Scientist: The target is the eukaryotic large ribosomal subunit protein eL22: MSRGGSAGPAGAKGGKKKGATTFTIDCSKPVEDKIMDIASLEKFLQERIKVAGGKPGALGDAVTVSRDKNKITVTSEGPFSKRYLKYLTKKYLKKHNVRDWLRVIASNKERNVYELRYFNIAEKEGEEEE

The starting design is an antibody Fv: VH: QVQLVQSGAEVKKPGASVKVSCKASGYTFTNSLIHWVRQAPGQGLEWIGYIIVYKGRAYYNQKFKNRVTMTRDTSTSTAYMELSRLRSEDTAVYYCARSSLRSIRSIFRIDIWGQGTTLTVSS VL: DIQMTQSPSSLSASVGDRVTITCKASQSNSYNLSSRLNWYQQKPGKAPKLLIYAASSLQSGVPSRFSGSGSGTDFTLTISPVQAEDFATYYCQQASLTHYTFGAGTKLELK

The predicted pose of the binder on its target:
């Protein structure tokens, strides 16, 4: 992570002390389709994220992992890489044998947002009517 | 019409290998999963695995993990299952079967089945 | 992996009867099994044929006397009225993205 943190009041021009940065993983599609348990991803990230040379899962006040409905939110008070979050999310998908079906895609609309999308499945999906 | 046509019956000795073929017609072969399912005499259906046709990536039932290989040839629209180190317990009818890749939901059901290939493993 | 328990293992019925076959998954609350629970018919010497998908949706070309219901871990296939051609073995089947499981089967015999 190296993208800017949250905005502070005007005039704060210090060294490296920026506000918190929030990253989101939007899991709506696989969660709504009941092929992914979002609490499982939340727990995995809480247990695997390393902060500033610390042990995995030793987040302290530096990083908070939470979930809101079908989205995971990661808030970091210090340096935290969006790519690192993508890496860990891919590792989760591989561990749960869904990597061939789901990919982690950066959102076109919102900075610091990843979406879980299915690989190129045919457009005439799901709603096969009787 | 959509169909899967399998290779003919096989007789093998213990320790040998068998390779069964499954030729698809009437649909876009690459838009499917091909499952292999077996049925021992008088027994129920046992799922062996599937191959994602466009990727060539297979997922296997752990029971068979070190003895089965699934492949395909997209130029001939043919899927293959090879089972090695055969035992008498492998005597069964082996079916190939299709799930459509129309949607994530369609992959969970198996809508087209081949006619089956009888494998007999005996001394 | 989820195991599927079918009951009964066999049953006898007359033409015109209503029969019910049940299928129970070993896990609750793991997945939405309704979207991934299917029923198949297999006649002697023939390949299985898909009857019902997504617990309750009728496959094209299958007579409406077949119906499916259920949710959570408990699912039912109903045949009403039974016809002579329904003599067969019936299997339920569940799937995840990487593993598929069939029930042991229920043999329907005509009296």
């Amino acid at each position: 992570m190296s993208r800017g943190g949250s905005a502070g009041p005007a005039g704060a021009k210090g060294g490296k002390k920026k506000g918190a940065t929030t990253f989101t993983i939007d899991c709506s599609k696989p969660v709504e389709d009941k092929i992914m348990d979002i609490a499982s991803l939340e727990k995995f990230l809480q247990e695997r994220i390393k902060v500033a040379g610390g042990k995995p899962g030793a987040l302290g006040d530096a990083v908070t992992v939470s979930r809101d409905k079908n989205k995971i939110t990661v808030t970091s008070e210090g340096p935290f890489s969006k790519r690192y979050l993508k890496y860990l999310t891919k590792k989760y998908l591989k561990k749960h044998n869904v990597r061939d079906w789901l990919r982690v895609i950066a959102s076109n609309k919102e900075r610091n947002v990843y979406e879980l999308r299915y690989f190129n499945i045919a457009e005439k999906e799901g709603e096969e009517e009787e | 019409q959509v169909q899967l046509v399998q290779s003919g019956a096989e007789v093998k000795k213990p320790g040998a290998s068998v390779k069964v073929s499954c030729k698809a017609s009437g649909y876009t072969f690459t838009n499917s999963l091909i499952h292999w399912v077996r049925q021992a005499p008088g027994q129920g259906l046992e799922w062996i695995g599937y191959i994602i046709v466009y990727k060539g990536r297979a997922y296997y039932n752990q029971k068979f993990k070190n003895r089965v290989t699934m492949t395909r040839d997209t130029s001939t629209s043919t899927a293959y299952m090879e089972l090695s180190r055969l035992r008498s317990e492998d005597t069964a009818v082996y079916y190939c079967a299709r799930s459509s890749l129309r949607s994530i939901r369609s992959i969970f059901r198996i809508d087209i089945w081949g006619q089956g290939t009888t494998l007999t493993v005996s001394s | 992996d989820i195991q599927m328990t079918q009951s009964p293992s066999s049953l006898s019925a007359s033409v015109g009867d209503r029969v019910t076959i049940t299928c129970k998954a070993s896990q609750s609350n793991s997945y939405n099994l309704s979207s991934r629970l299917n029923w198949y018919q297999q006649k002697p010497g023939k390949a299985p044929k898909l009857l019902i998908y997504a617990a309750s949706s009728l496959q094209s070309g299958v007579p409406s006397r077949f119906s499916g219901s259920g949710s959570g871990t408990d699912f039912t296939l109903t045949i009403s009225p039974v016809q002579a051609e329904d003599f067969a073995t019936y299997y339920c089947q569940q799937a995840s993205l990487t593993h598929y499981t069939f029930g042991a089967g229920t043999k329907l015999e005509l009296k």

How does it sit?

Colleague: The structures and effects I describe come from a structural model, so they are plausible predictions rather than measurements. Numbering is sequential along each chain; binder residues carry VH or VL, and the rest are the target's.

Trp101 is surrounded by VH Leu33, Tyr50, Ile52, Leu101, Ile104 and Ile107, plus VL Leu97. Neighbouring Asp100 forms salt bridges with VH Lys55 and Arg57 and a hydrogen bond with VH Tyr59. Elsewhere, VH Arg105 pairs with Asp33, VH Phe108 rests against Ile35, and VL Asn32 meets Lys34.

Scientist: Weaker or stronger: the mutant with VH Lys55Arg and Ile104Phe plus VL Tyr31Asp and Asn32Pro?

Colleague: Neither, by prediction, so the starting design stays. VH Arg55 preserves the charge pairing with Asp100, VL Pro32 still meets Lys34, and VL position 31 remains peripheral. VH Phe104 trades Trp101 for Asp33, Ile35 and Ile121, so gains and losses may cancel.

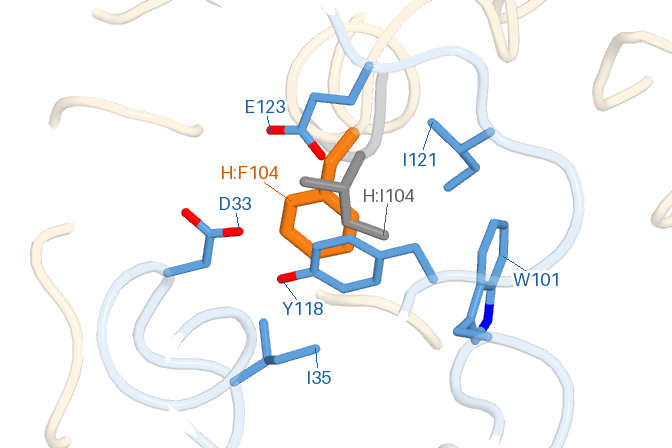
VH Ile104Phe near Ile35, Trp101 and Tyr118, with the old side chain gray, the new one orange and target residues blue. Only one of the repeated predictions is pictured each time, with dashes for its possible hydrogen bonds; a bond that most other predictions lack is treated as absent in the text.

Scientist: Does VH Tyr59His reduce affinity for the target?

Colleague: No, predicted affinity increases, and this mutation is carried forward. The smaller ring keeps the hydrogen bond to Asp100 but gives up the packing. The binder shifts, and both VH Tyr50 and the backbone of VL Leu97 gain hydrogen bonds to Trp101, which may explain the benefit.

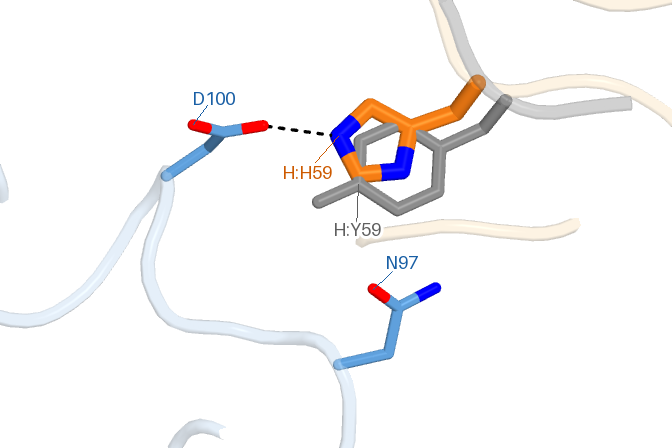
VH Tyr59His with target Asn97 and Asp100.

Scientist: Could you say whether the binder attaches better after VL Tyr31Leu and Asn32Phe?

Colleague: Yes, it attaches better in the model, and both are kept. VL Asn32 has no stable partner in the shifted pose, whereas phenylalanine reaches Met36, Tyr92, His96, Val98 and Leu102, a largely hydrophobic patch that should suit an aromatic ring. VL position 31 moves from Ile35 and Met36 to Ser40 and His96.

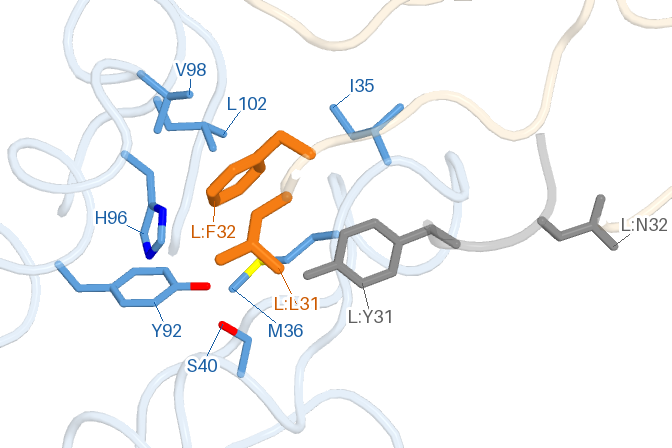
VL Asn32Phe and Tyr31Leu near target Met36, Tyr92 and His96, with the old binder laid onto the new pose.

Scientist: Weaker or stronger with VH His59Tyr and Arg105Thr?

Colleague: Far weaker, the model predicts. This undoes the helpful histidine and removes the charge that pairs with Asp33. The mutant cannot be placed reliably, so there are no new contacts to explain the drop.

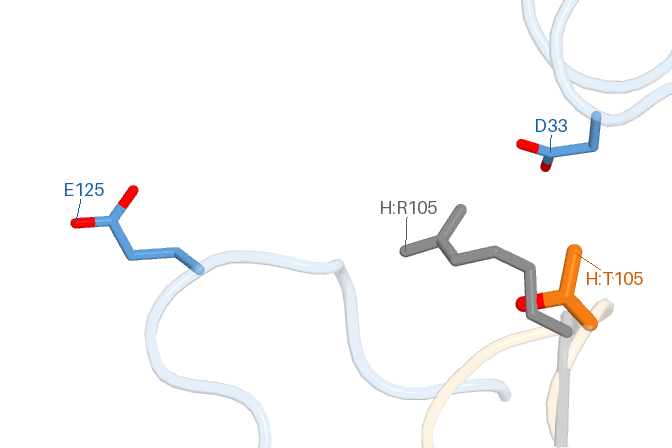
VH Arg105Thr with target Asp33 and Glu125.

Scientist: Do VH Tyr54Phe, Ser103Asn and Ile107Ala with VL Ser35Leu reduce affinity?

Colleague: Yes, computed affinity decreases. VH Ala107 hardly reaches Trp101, which the isoleucine covers. That lost hydrophobic contact is a plausible cause, although VH Ile104 now meets Trp101 and no mutation is isolated. VH Phe54 adds contact with Phe119, while VH Asn103 and VL Leu35 make little or none.

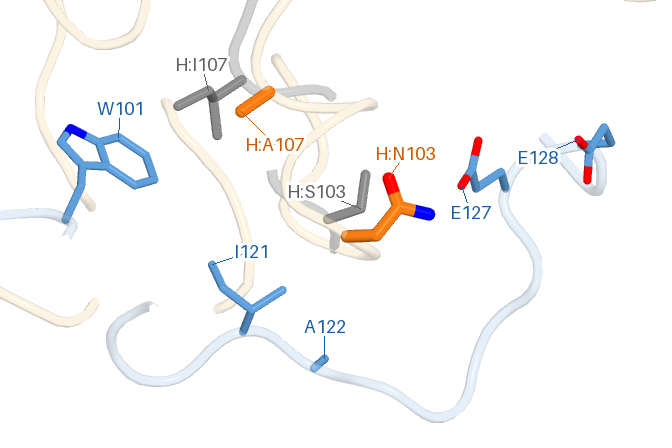
VH Ser103Asn and Ile107Ala with target Trp101, Ile121 and Glu127.

Scientist: Does the binder attach better after VL Phe32Asn alone?

Colleague: No, it is predicted to attach less well. Asparagine leaves the hydrophobic patch and only grazes Lys34, while VL Leu31 loses Ser40 and His96. This single mutation shows that the phenylalanine matters, probably both for its own packing and for positioning its neighbour.

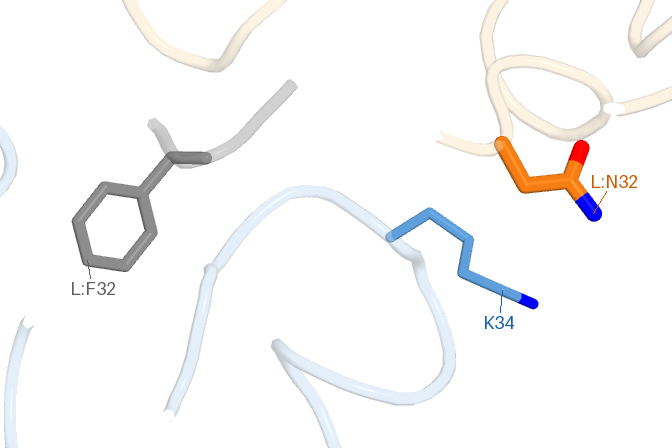
VL Phe32Asn near target Lys34, with the old binder laid onto the new pose.

Scientist: Weaker or stronger: VH Arg105Leu and Ile107Pro with VL Leu31Phe and Phe32Asn?

Colleague: Much weaker in the prediction, with no trustworthy pose to inspect. The replaced residues hold Asp33, Trp101 and the patch around His96, so several anchors are probably disturbed together. Proline might also distort the VH loop by restricting its backbone.

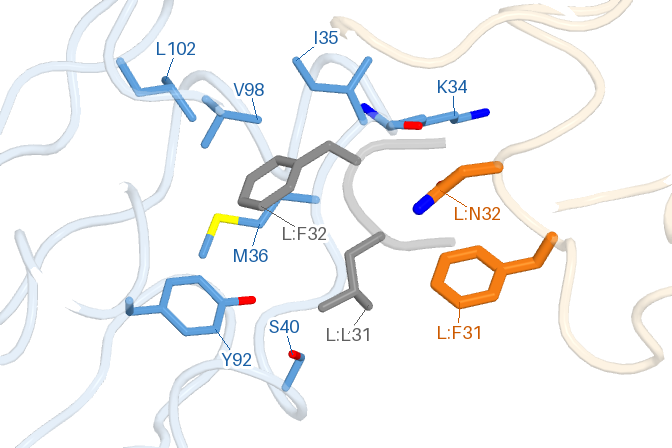
VL Phe32Asn and Leu31Phe near target Met36 and Tyr92, with the mutant laid onto the earlier design's pose.

Scientist: Do VH Ile104Trp and VL Phe32Ile reduce affinity?

Colleague: Yes, modelled affinity falls sharply. VH Trp104 keeps the isoleucine's partners and adds a hydrogen bond to Asp33. But VL Ile32 leaves the hydrophobic patch, and VL Leu31 again loses its hold. A branched aliphatic side chain seems a poor substitute for the flat ring, though the bulky tryptophan may share the blame.

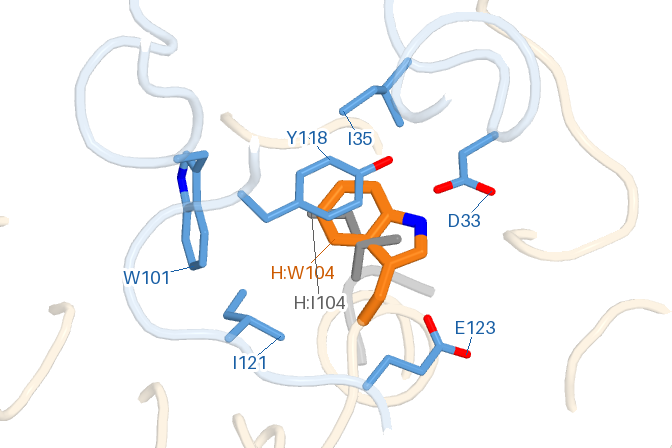
VH Ile104Trp with target Asp33, Ile35, Tyr118 and Ile121.

Scientist: Could you say whether attachment improves after VH Ile104Val and VL Leu97Trp?

Colleague: No, the binder is expected to attach far less well. Both positions keep their packing partners, but Trp101 loses its hydrogen bonds to VH Tyr50 and the backbone at VL position 97. The salt bridge from VH Arg105 to Asp33 also goes. Perhaps the larger side chain crowds the arrangement around Trp101.

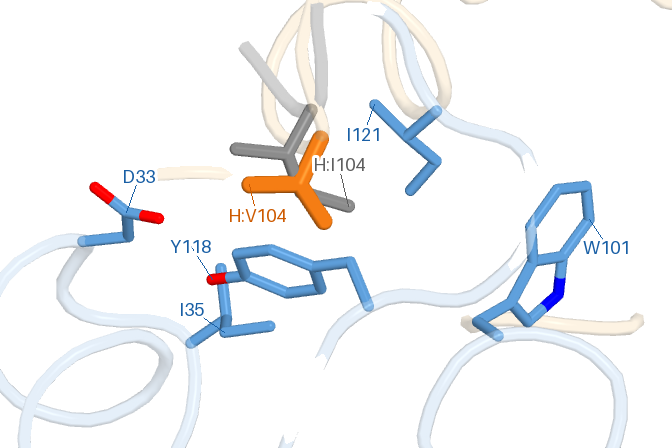
VH Ile104Val with target Ile35, Trp101 and Tyr118.

Scientist: Weaker or stronger with VH Arg57His, Arg102His and Arg105Leu plus VL Ser34Leu?

Colleague: Stronger, by prediction, and all four join the best design so far. VH His57 replaces a salt bridge to Asp100 with a hydrogen bond, and VH Leu105 replaces one to Asp33 with packing. VH position 102 lets go of Glu127, VL Leu34 stays marginal, and VH Ile104 moves off Asp33 and onto Trp101. The contacts don't clearly explain the gain, but those arginines appear dispensable here.

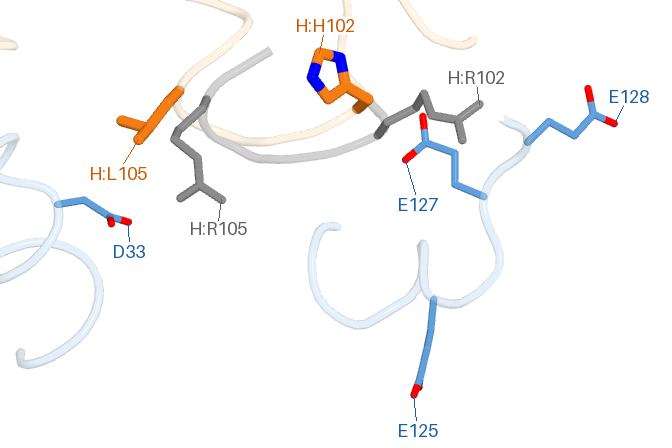
VH Arg102His and Arg105Leu with target Asp33 and Glu127.

Scientist: Do VH Asn31Tyr and Leu101Gln reduce affinity?

Colleague: Yes, predicted affinity drops. VH Tyr31 finds no lasting partner, where asparagine only brushes Lys124. VH Gln101 still meets Trp101 and adds a hydrogen bond to the Asn120 backbone, but VH Lys55 loses its own to the Asp100 backbone. A polar amide may also suit the tryptophan's surroundings less well than leucine.

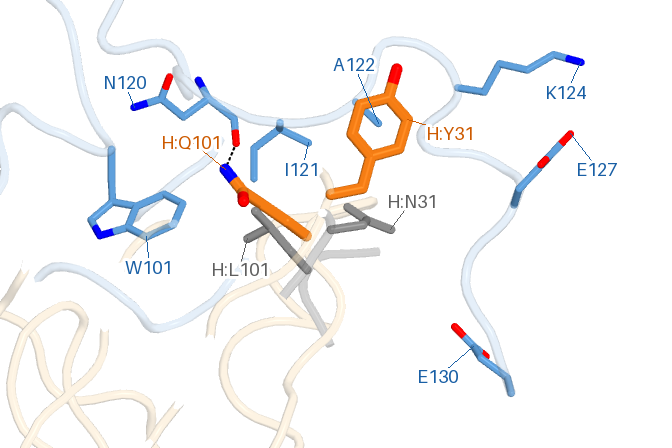
VH Leu101Gln and Asn31Tyr with target Trp101, Asn120 and Lys124.

Scientist: Does the binder attach better after VH Lys55Pro and VL Phe32Leu?

Colleague: No, less well in the model, and the pose shifts. Proline gives up the lysine's salt bridge and hydrogen bond to Asp100 and its contact with Phe119. VL Leu32 reaches Ile35 and Met36 but misses the rest of the ring's patch. Either loss could be responsible.

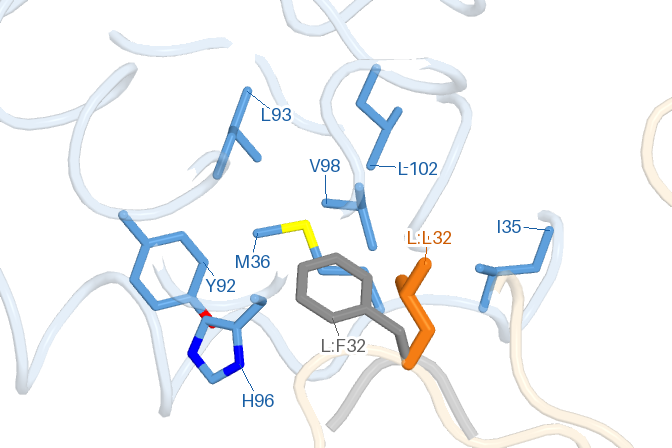
VL Phe32Leu with target Ile35, Met36, Tyr92 and His96.

Scientist: Weaker or stronger: VH His59Tyr and His102Arg with VL Leu31Phe and Phe32Asn?

Colleague: Weaker, as computed. In a shifted pose, VL Phe31 takes over the patch vacated by VL position 32, yet that is not enough. VH Tyr59 lacks the histidine's hydrogen bond to Asn97, and VH Lys55 loses its bond to the Asp100 backbone, which may account for the decline. VH Arg102 only skims the target.

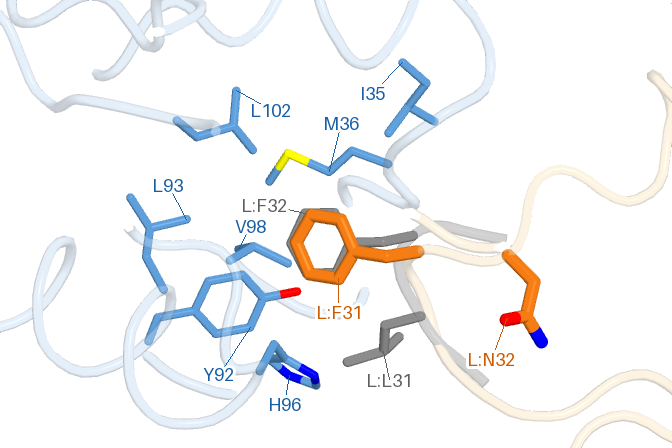
VL Leu31Phe and Phe32Asn with target Met36, Tyr92, His96 and Val98.

Scientist: Do VH Ile52Arg and His59Arg reduce affinity?

Colleague: Yes, expected affinity decreases greatly. Although both old residues contact the acidic Asp100, neither arginine pairs with it. The binder shifts, VH Arg52 merely grazes Glu123, and Trp101 loses packing from VH positions 33 and 52 and its hydrogen bond to VH Tyr50. Long, charged side chains probably fit this site poorly.

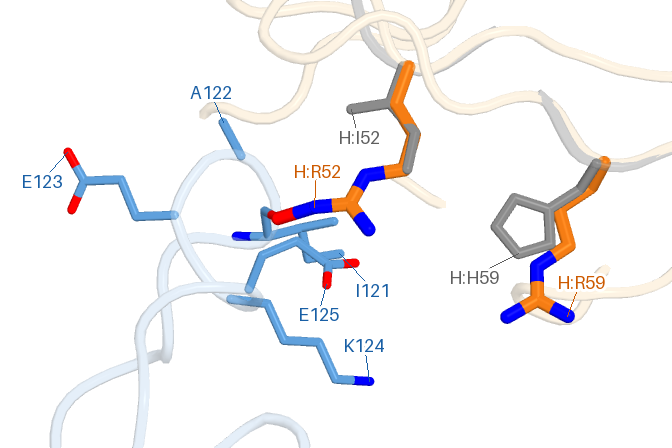
VH Ile52Arg and His59Arg near target Glu123 and Lys124, with the old binder laid onto the new pose.

Scientist: Could you say whether attachment improves after VH Asn31Arg, Tyr50Leu and Ile52Trp with VL Thr98Asn?

Colleague: No, predicted attachment is far poorer. VH Leu50 loses the tyrosine's packing and hydrogen bond to Trp101, and VH Arg31 has no steady partner. As the pose shifts, VH Trp52 lands on Ala122, Lys124 and Glu125, VL Asn98 bonds to the Glu127 backbone, and VH Lys55 leaves Asp100. Contacts with the target's charged tail seem a poor exchange for the central site.

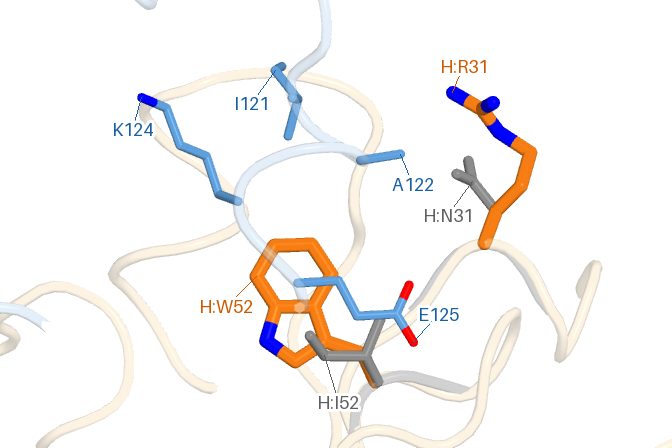
VH Ile52Trp and Asn31Arg near target Ala122, Lys124 and Glu125, with the old binder laid onto the new pose.

Scientist: Weaker or stronger with VH His57Arg, His59Tyr and His102Arg plus VL Phe32Asn?

Colleague: Far weaker in the model, despite salt bridges from VH Arg57 to Asp100 and VH Arg102 to Glu130. The pose shifts, VL Asn32 abandons the hydrophobic patch, and VH Tyr59 lacks the bond to Asn97. Added charge pairs apparently cannot make up for these losses.

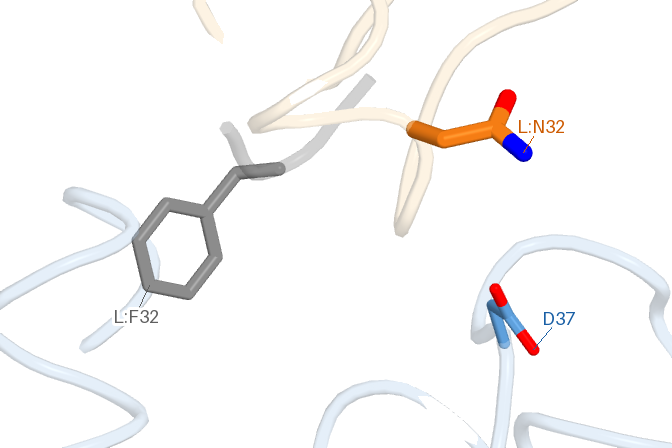
VL Phe32Asn near target Asp37, with the old binder laid onto the new pose.

Scientist: Which design is best overall?

Colleague: The one carrying VH Arg57His, Tyr59His, Arg102His and Arg105Leu with VL Tyr31Leu, Asn32Phe and Ser34Leu. It is predicted to bind far better than the start, with moderate confidence in its interface.

Its sequence is: VH: QVQLVQSGAEVKKPGASVKVSCKASGYTFTNSLIHWVRQAPGQGLEWIGYIIVYKGHAHYNQKFKNRVTMTRDTSTSTAYMELSRLRSEDTAVYYCARSSLHSILSIFRIDIWGQGTTLTVSS VL: DIQMTQSPSSLSASVGDRVTITCKASQSNSLFLLSRLNWYQQKPGKAPKLLIYAASSLQSGVPSRFSGSGSGTDFTLTISPVQAEDFATYYCQQASLTHYTFGAGTKLELK

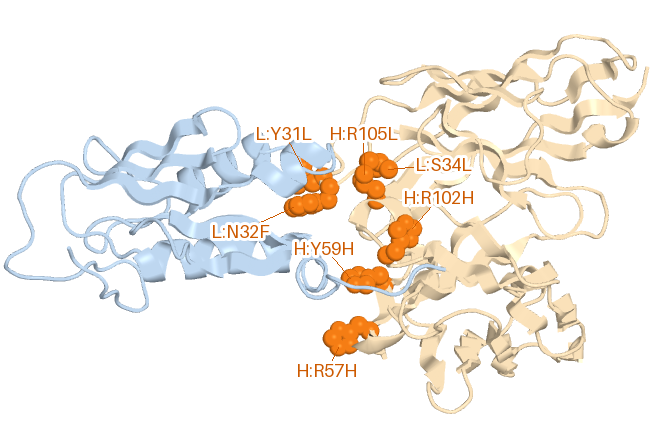
The whole final complex, with the target pale blue, the binder pale orange and side chains that differ from the start as orange spheres.

Scientist: What does this target want from a binder?

Colleague: The predictions favor a hydrophobic enclosure for Trp101, built from VH Leu33, Ile52, Leu101, Ile104 and Ile107 and VL Leu97, with VH Tyr50 adding a hydrogen bond. Beside it, they favor VH Lys55 to pair with Asp100 and compact hydrogen-bonding histidines at VH positions 57 and 59, the latter also reaching Asn97.

They also favor an aromatic ring at VL position 32 against Met36, Tyr92, His96, Val98 and Leu102, with VL Leu31 alongside and VH Phe108 covering Ile35. VH His59 and VL Phe32 have the clearest support, because single mutations isolate them.

The predictions argue against giving up that ring. Less certainly, since those mutations come in groups, they argue against shrinking, enlarging or adding polarity to the side chains around Trp101, and against adding arginines simply because acidic residues lie nearby.